The target was a bacterial 7,8-dihydroneopterin aldolase, with the sequence: MDKIVIKGVEFYAFHGVLPEEKALGQKFILDLELGIDLRDAGRSDDLSKTVSYKEVLDFTEEIVTKNRFDLIEALAEEVAGGILNKFSLIKEVMVRVHKPGAPLRQKLSDVYVEVKRGR

The starting binder was a nanobody of 117 residues: QVQLQESGGGLVQPGGSLRLSCAASGSSISNAIMGWYRQAPGKQRELVAAIFSQGFRYYADSVKGRFTISRDNAKNTVYLQMNSLKPEDTAVYYCTAFFRGRPTLYWGQGTQVTVSS

Computed backbone of the complex, before any changes:
Amino acid sequence: MDKIVIKGVEFYAFHGVLPEEKALGQKFILDLELGIDLRDAGRSDDLSKTVSYKEVLDFTEEIVTKNRFDLIEALAEEVAGGILNKFSLIKEVMVRVHKPGAPLRQKLSDVYVEVKRGR
Amino acid sequence: QVQLQESGGGLVQPGGSLRLSCAASGSSISNAIMGWYRQAPGKQRELVAAIFSQGFRYYADSVKGRFTISRDNAKNTVYLQMNSLKPEDTAVYYCTAFFRGRPTLYWGQGTQVTVSS
Repeated sequence: MDKIVIKGVEFYAFHGVLPEEKALGQKFILDLELGIDLRDAGRSDDLSKTVSYKEVLDFTEEIVTKNRFDLIEALAEEVAGGILNKFSLIKEVMVRVHKPGAPLRQKLSDVYVEVKRGR
Repeated sequence: QVQLQESGGGLVQPGGSLRLSCAASGSSISNAIMGWYRQAPGKQRELVAAIFSQGFRYYADSVKGRFTISRDNAKNTVYLQMNSLKPEDTAVYYCTAFFRGRPTLYWGQGTQVTVSS
């Protein structure tokens, strides 16, 4: 399936189980893959046949910044569900949520969750 | 098996009010994203309102200030209060649900709302 890919979008938010995370917040990085048939938009040069990635990002930002979850798994689910609910042309979505500031003893490059949801 | 059943549609005069209900069975809505779509004849479906699991609400610009989405998790039901109805609100209204951990969006069968003098 054709897709629109948005990588590395940063949001500041207050997700996490620890009191410090809830009080101080941290950076979260999202990757989105939007499964959509792009053939009609490509043939016609018609904006109504595709989805604006600006609108998807604005809506995603509202979800990420106006909610507080303990788990990034729940955040990823909510973003995926919101996108599918809002944008009828999107047939499937992959959401990856990175938490680079995760308070872990071990040294690592990154931690993220990835969900894929569809209709 | 998950099912969504809409009710509360009907004929109403301009300026009137209706309250749509959507009862869910087969899964709890407590962690679900619940929504209302509408489709007028000859037009694309549009998301009218959504309520997220923690209470964040989204509204289309065309209904903002007139429509209110709410939920009652104990009754497993979501509502759409529609005030100050206009002829352009005439459409079939569909309830939708996205349940955490399930792969797909669920749809009801729809309820007709007609705003006419």

The site lay mainly on two helical stretches of the target, Phe59 to Lys66 and Ala74 to Lys86, together with the loop between them and the chain end around Gly118. The nanobody met it chiefly through CDR2 and CDR3. Residues are numbered sequentially along each chain, without an antibody numbering scheme. All structures and outcomes here came from computational prediction, and none was measured in a laboratory. Each variant was compared with the template, the best design up to that point, and every replacement was in the binder.

In comparison to the starting template, the variant carrying Phe98Leu and Thr104Tyr showed a loss of predicted affinity. In CDR3, Phe98 had lain against target Gly81, Leu84 and Arg117, while Thr104 only grazed target Gly118 and Arg119. The variant could not be placed reliably. Leucine may have covered the helix less well than a ring, but the added bulk at 104 could also have contributed.

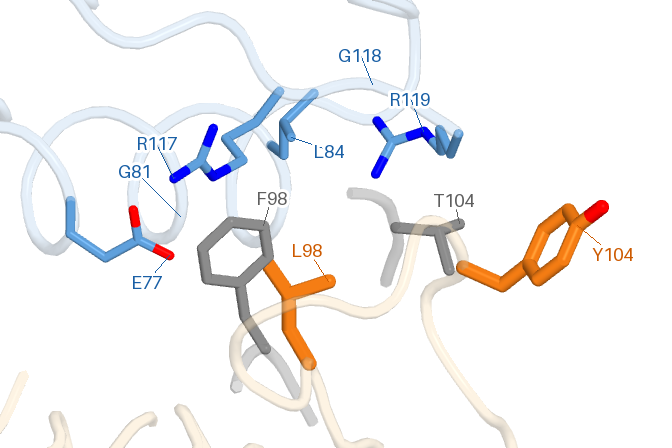
Phe98Leu and Thr104Tyr near target Gly81, Leu84, Arg117 and Gly118, with old side chains in gray, new ones in orange and target residues in blue. Here and below, any dashes link polar atoms that lie close in one sampled model; the text goes by what most predictions agree on, which may be fewer bonds.

Introducing Ile33Leu and Thr96His lowered predicted binding. Ile33, in CDR1, had rested on target Glu78 and Gly81, and Thr96, at the base of CDR3, had hydrogen-bonded to target Asn85. No dependable complex emerged. Both original residues branch close to the backbone, and their differently shaped successors may have fitted the helix poorly.

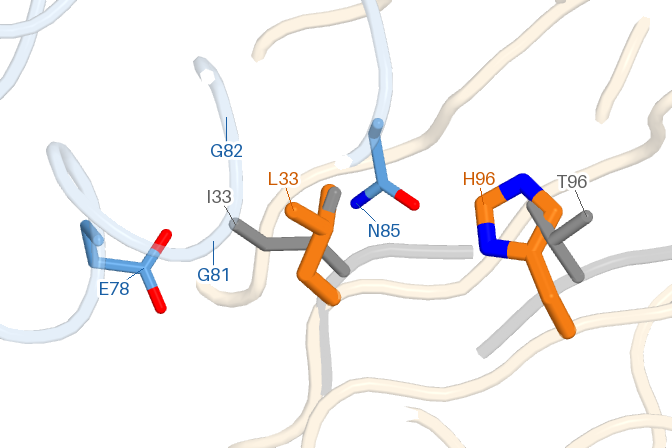
Ile33Leu and Thr96His near target Glu78, Gly81 and Asn85.

Thr104Val alone amounted to a neutral replacement for predicted binding. Valine, which has the shape of threonine without the hydroxyl, still brushed target Gly118 but no longer reached Arg119. The hydroxyl apparently contributed little, and the template was kept.

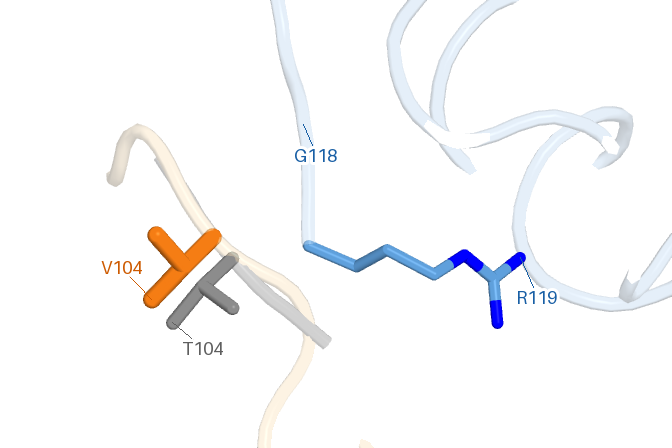
Thr104Val beside target Gly118 and Arg119.

When the binder took on Phe98Lys, the result was a loss of predicted binding, with no trustworthy binding mode. Glycine leaves a flat patch on a helix, and the ring had covered that patch at target Gly81 along with neighbouring Leu84. A flexible cation was probably a poor substitute, especially near target Arg117.

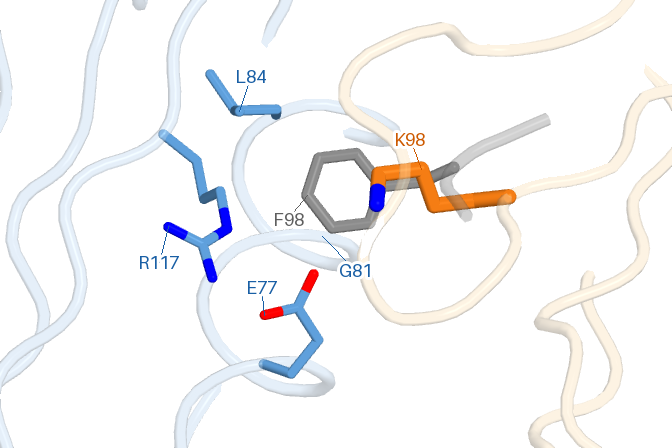
Phe98Lys near target Gly81, Leu84 and Arg117.

Relative to the template, the variant carrying Arg100Lys showed essentially no change in predicted affinity. Lysine preserved the salt bridge from CDR3 to target Glu78 and also lay against Glu77. Either cation seemed to serve, and arginine stayed in the template.

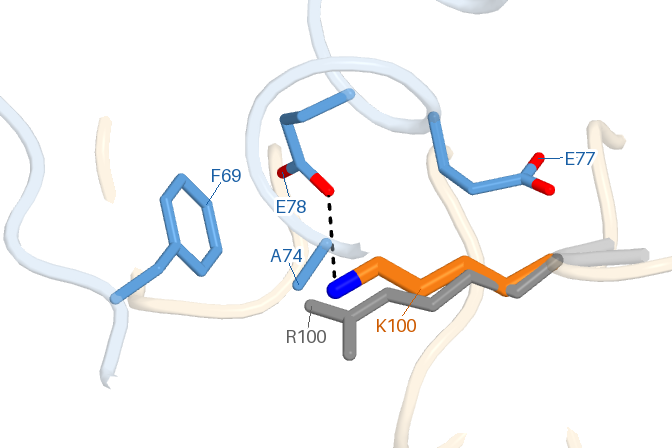
Arg100Lys with target Phe69, Ala74, Glu77 and Glu78.

Introducing Gln54His and Arg102Trp weakened predicted binding and left the complex uncertain. Gln54, in CDR2, had hydrogen-bonded to the backbone of target Arg68 and leaned on Phe69, whereas Arg102 in CDR3 had scarcely met target Arg117. Histidine may have lacked the reach for that bond, though the large tryptophan could not be excluded as the cause.

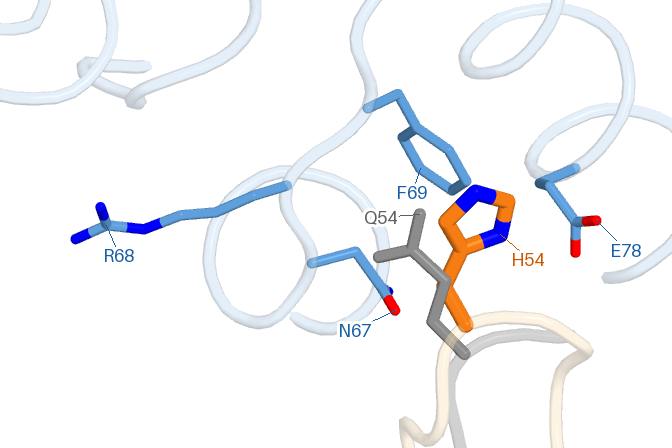
Gln54His beside target Asn67, Arg68 and Phe69.

Tyr58Val with Leu105Asp counted as an upgrade to predicted binding, and this variant became the template. In CDR2, valine gave up the tyrosine's hydrogen bond to target Lys86 but stayed in contact with Phe59 and Lys86. In CDR3, Leu105 had been only loosely associated with the target, whereas aspartate lay against target Arg119 and formed a salt bridge with it. Binder Ile33 also gained contact with target Asn85, and binder Phe56 with target Phe59. The charge pair was a plausible source of the gain, but neither replacement was tested alone.

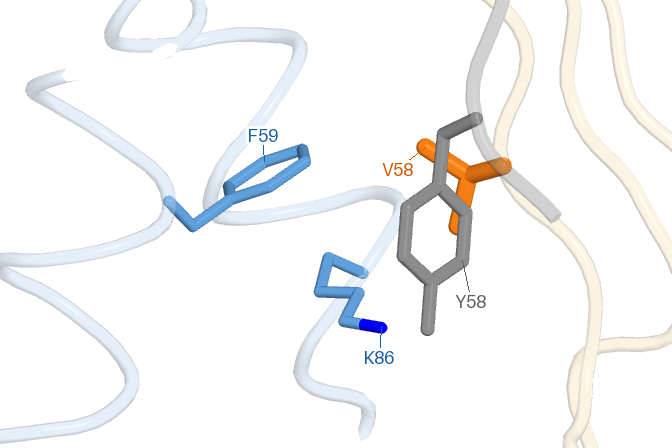
Tyr58Val beside target Phe59 and Lys86.

When the new template took on Ala50Val and Phe56Ser, both in CDR2, the result was a large loss of predicted binding. Ala50 had just reached target Asn85, while Phe56 had covered target Phe59 and Glu62. No reliable arrangement was found. Serine probably left that surface uncovered, and valine may have added crowding.

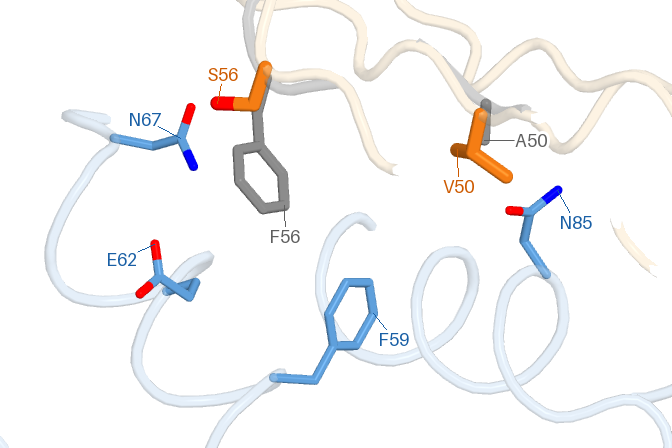
Phe56Ser and Ala50Val, laid onto the template's pose, near target Phe59, Glu62 and Asn85.

In comparison to the template, the variant carrying Ser53Ala and Arg102Leu showed a steep fall in predicted affinity, and its position on the target was unresolved. Ser53, in CDR2, had hydrogen-bonded to target Glu78 through both backbone and side chain. Alanine has no hydroxyl to offer a carboxylate, which seemed the likelier explanation given how little Arg102 had touched, although the two replacements were not separated.

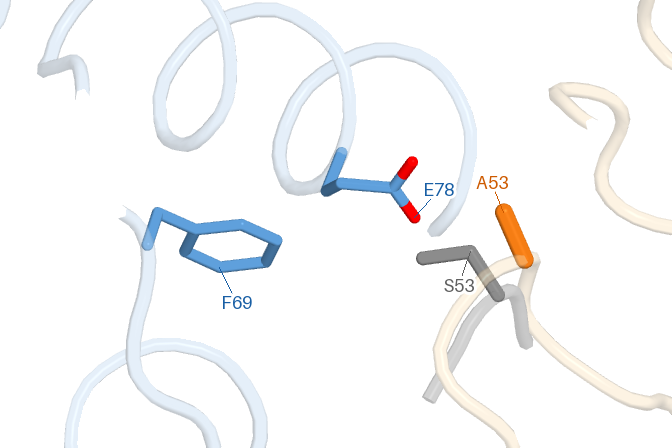
Ser53Ala beside target Phe69 and Glu78.

Introducing Val58Glu and Gly101Lys sharply lowered predicted binding. Glutamate kept the contacts with target Phe59 and Lys86 and formed a salt bridge to the lysine, but it also approached the like charge of target Glu62. In CDR3, Gly101 had made a backbone hydrogen bond to target Glu77, which Lys101 only skimmed. Binder Phe56 lost target Phe59, and binder Thr104 exchanged its contact with target Arg119 for a hydrogen bond to the Gly118 backbone. Repulsion, a disturbed CDR3 turn, or both may have outweighed the new bonds.

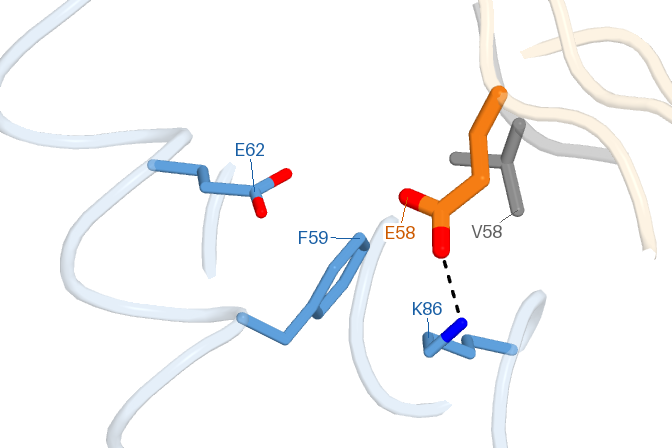
Val58Glu among target Phe59, Glu62 and Lys86.

Phe52Trp amounted to a severe downgrade to predicted binding, with no credible complex. Phe52, in CDR2, had sat between the two helices, against target Phe59, Ile63, Glu78 and Gly82. Tryptophan is also aromatic, so its larger size was the probable difficulty in this hollow.

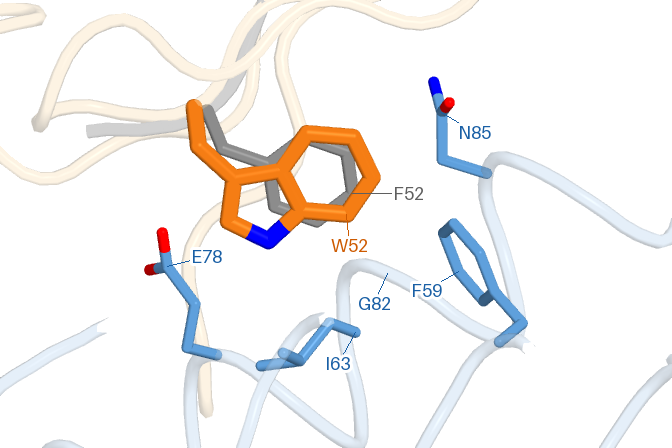
Phe52Trp, laid onto the template's pose, among target Phe59, Ile63, Glu78 and Gly82.

When the binder took on Phe56Met, the result was a large improvement in predicted binding, and the variant became the template. Methionine retained the ring's contacts with target Phe59 and Glu62 and extended to Ile63 and Lys66. Its flexible, nonpolar chain apparently followed the helix more closely than a rigid ring could. The gain came despite lost contacts between binder Leu47, Gln54 and Val58 and target Asn85, Asn67 and Lys86, respectively.

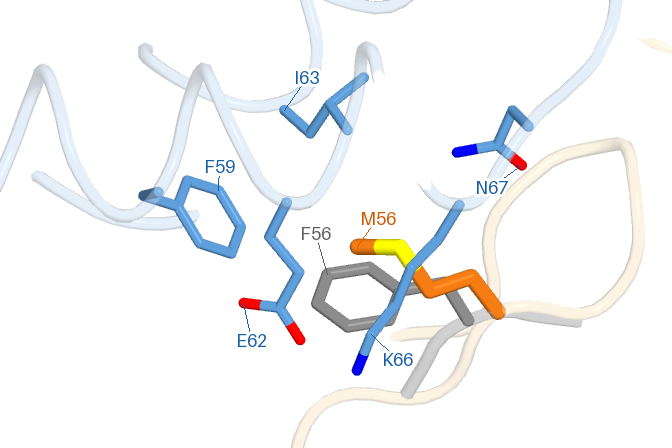
Phe56Met along target Phe59, Glu62, Ile63 and Lys66.

Relative to this template, the variant carrying Arg100Val and Gly101Gln showed a major loss of predicted affinity and could not be positioned with confidence. Arg100 had lain on target Glu77 and paired with Glu78, and short valine probably offered too little surface in exchange. Replacing Gly101 may also have strained the turn that presented its backbone to target Glu77, since glycine adopts conformations that other residues resist.

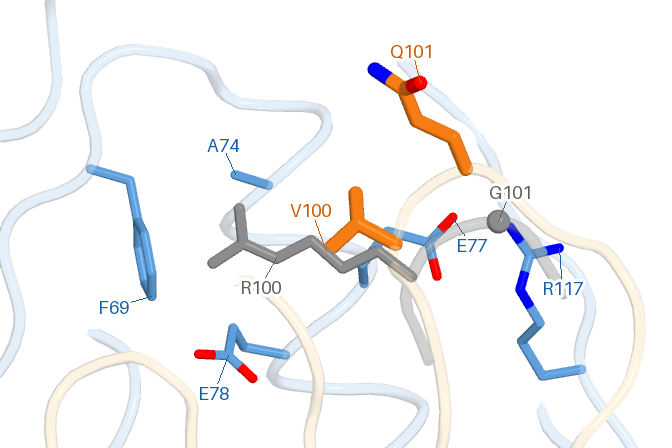
Arg100Val and Gly101Gln near target Phe69, Glu77 and Glu78.

Introducing Phe52Arg greatly reduced predicted binding, and no convincing pose remained. Although target Glu78 offered a possible partner, the replacement would have put a charge where the ring had met nonpolar target Phe59 and Ile63. The cost of burying it probably dominated.

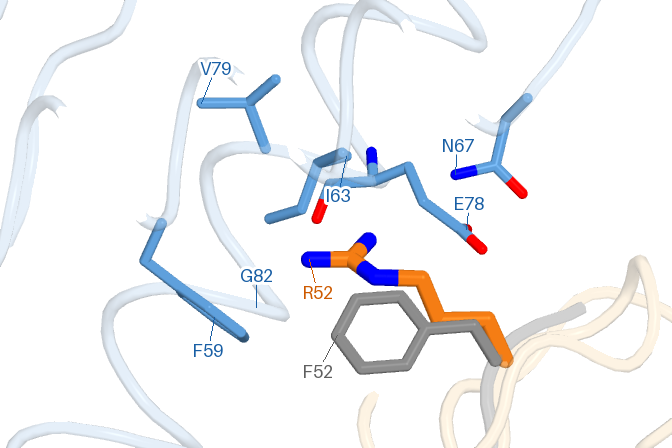
Phe52Arg, laid onto the template's pose, among target Phe59, Ile63, Glu78 and Gly82.

Gln54Pro with Phe98Gln counted as a heavy downgrade to predicted binding, again without a dependable structure. Proline could not reproduce the glutamine side chain's bond to the target Arg68 backbone, and it may have bent CDR2. Gln98 removed the ring that in this template covered target Gly81, Leu84 and Asn85. Either change could have been responsible, though the result agreed with the earlier losses at 98.

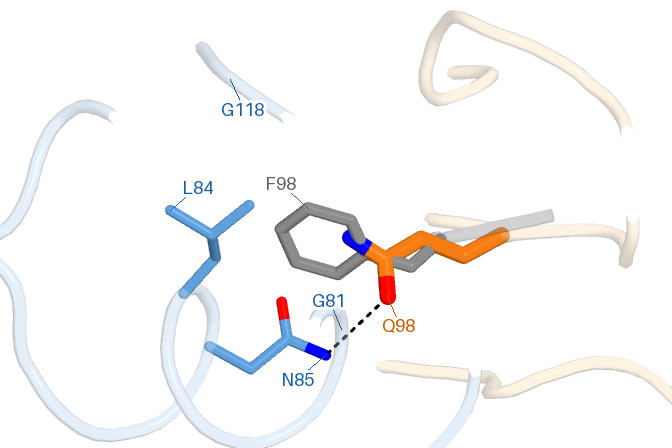
Phe98Gln near target Gly81, Leu84 and Asn85.

When the binder took on Val58Asp and Arg100Phe, the result was an improvement in predicted binding, and both entered the template. Valine had by then touched only target Phe59; aspartate kept that contact and formed a salt bridge with Lys86. Being shorter than glutamate, it may have stayed clear of target Glu62. Phe100 surrendered the salt bridge to target Glu78 but spread over Phe69, Ala74, Glu77 and Glu78. A positive charge was thus apparently dispensable at 100, although the gain could not be divided between the replacements.

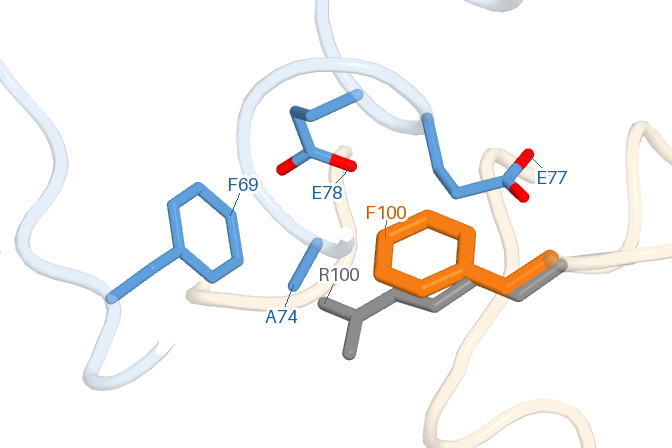
Arg100Phe with target Phe69, Ala74, Glu77 and Glu78.

In comparison to that template, the variant carrying Asp58Pro and Phe100Gly showed a large drop in predicted affinity, with no reliable placement. Proline removed the charge paired with target Lys86 and may have distorted the binder's strand. Glycine left no side chain to cover target Phe69 and Ala74. Both changes plausibly contributed.

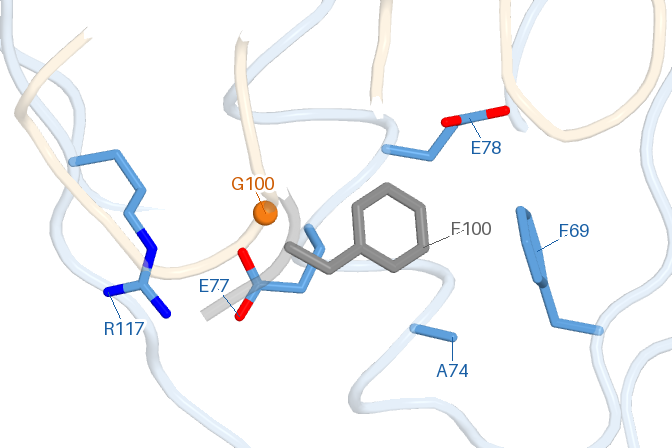
Phe100Gly, laid onto the template's pose, near target Phe69, Ala74, Glu77 and Glu78.

Introducing Phe52Tyr lowered predicted binding. The ring still met target Phe59, Glu78 and Gly82 but lost Ile63. Binder Met56 also lost target Phe59 and Ile63, and binder Asp58 lost Phe59, while binder Leu47 regained target Asn85. The added hydroxyl seemed enough to loosen the surrounding nonpolar cluster, and the template was retained.

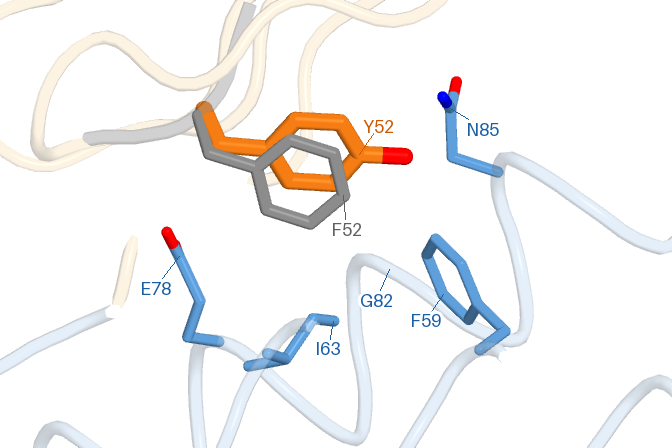
Phe52Tyr among target Phe59, Ile63, Glu78 and Gly82.

The best design overall carried Phe56Met, Tyr58Asp, Arg100Phe and Leu105Asp. It had a confidently modelled interface and was predicted to bind far better than the starting nanobody. Its sequence was: QVQLQESGGGLVQPGGSLRLSCAASGSSISNAIMGWYRQAPGKQRELVAAIFSQGMRDYADSVKGRFTISRDNAKNTVYLQMNSLKPEDTAVYYCTAFFFGRPTDYWGQGTQVTVSS

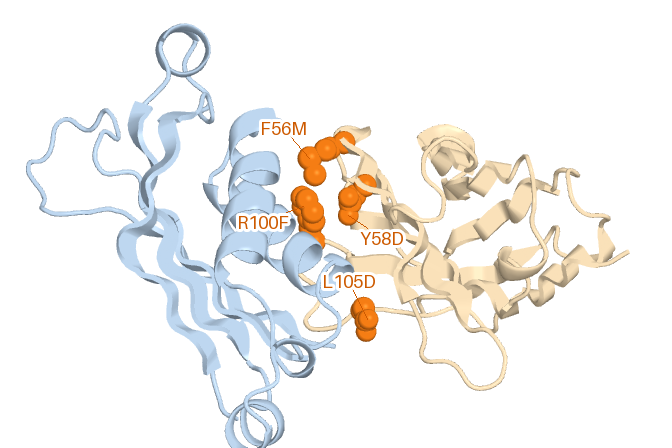
The whole final complex, with the target in pale blue, the binder in pale orange and side chains that differ from the start as orange spheres.

The predictions favored a binder with closely fitted nonpolar side chains on the two helices. The clearest preferences were for phenylalanine at binder position 52, in the hollow by target Phe59 and Ile63, for methionine at 56 along the adjoining helix, and for phenylalanine at 98 over target Gly81 and Leu84. On evidence from paired replacements, they also favored phenylalanine at 100 against target Phe69 and Ala74, aspartate at 58 facing target Lys86, and aspartate at 105 beside target Arg119, although that last contact was no longer a salt bridge in the final model.

Hydrogen bonds held around this core, from binder Ser53 to target Glu78, Gln54 to the target Arg68 backbone, Gly101 to target Glu77, and framework Tyr37 to the target Asn85 backbone. The backbones of binder Arg102 and Pro103 also bonded to target Arg117 and Gly118. The predictions argued against extra bulk or polarity at 52 and against a positive charge at 98. Less certainly, because other replacements accompanied them, they disfavored small residues at 56 or 100, glutamate at 58, proline at 54 or 58, and the loss of the Ser53 hydroxyl or of Gly101.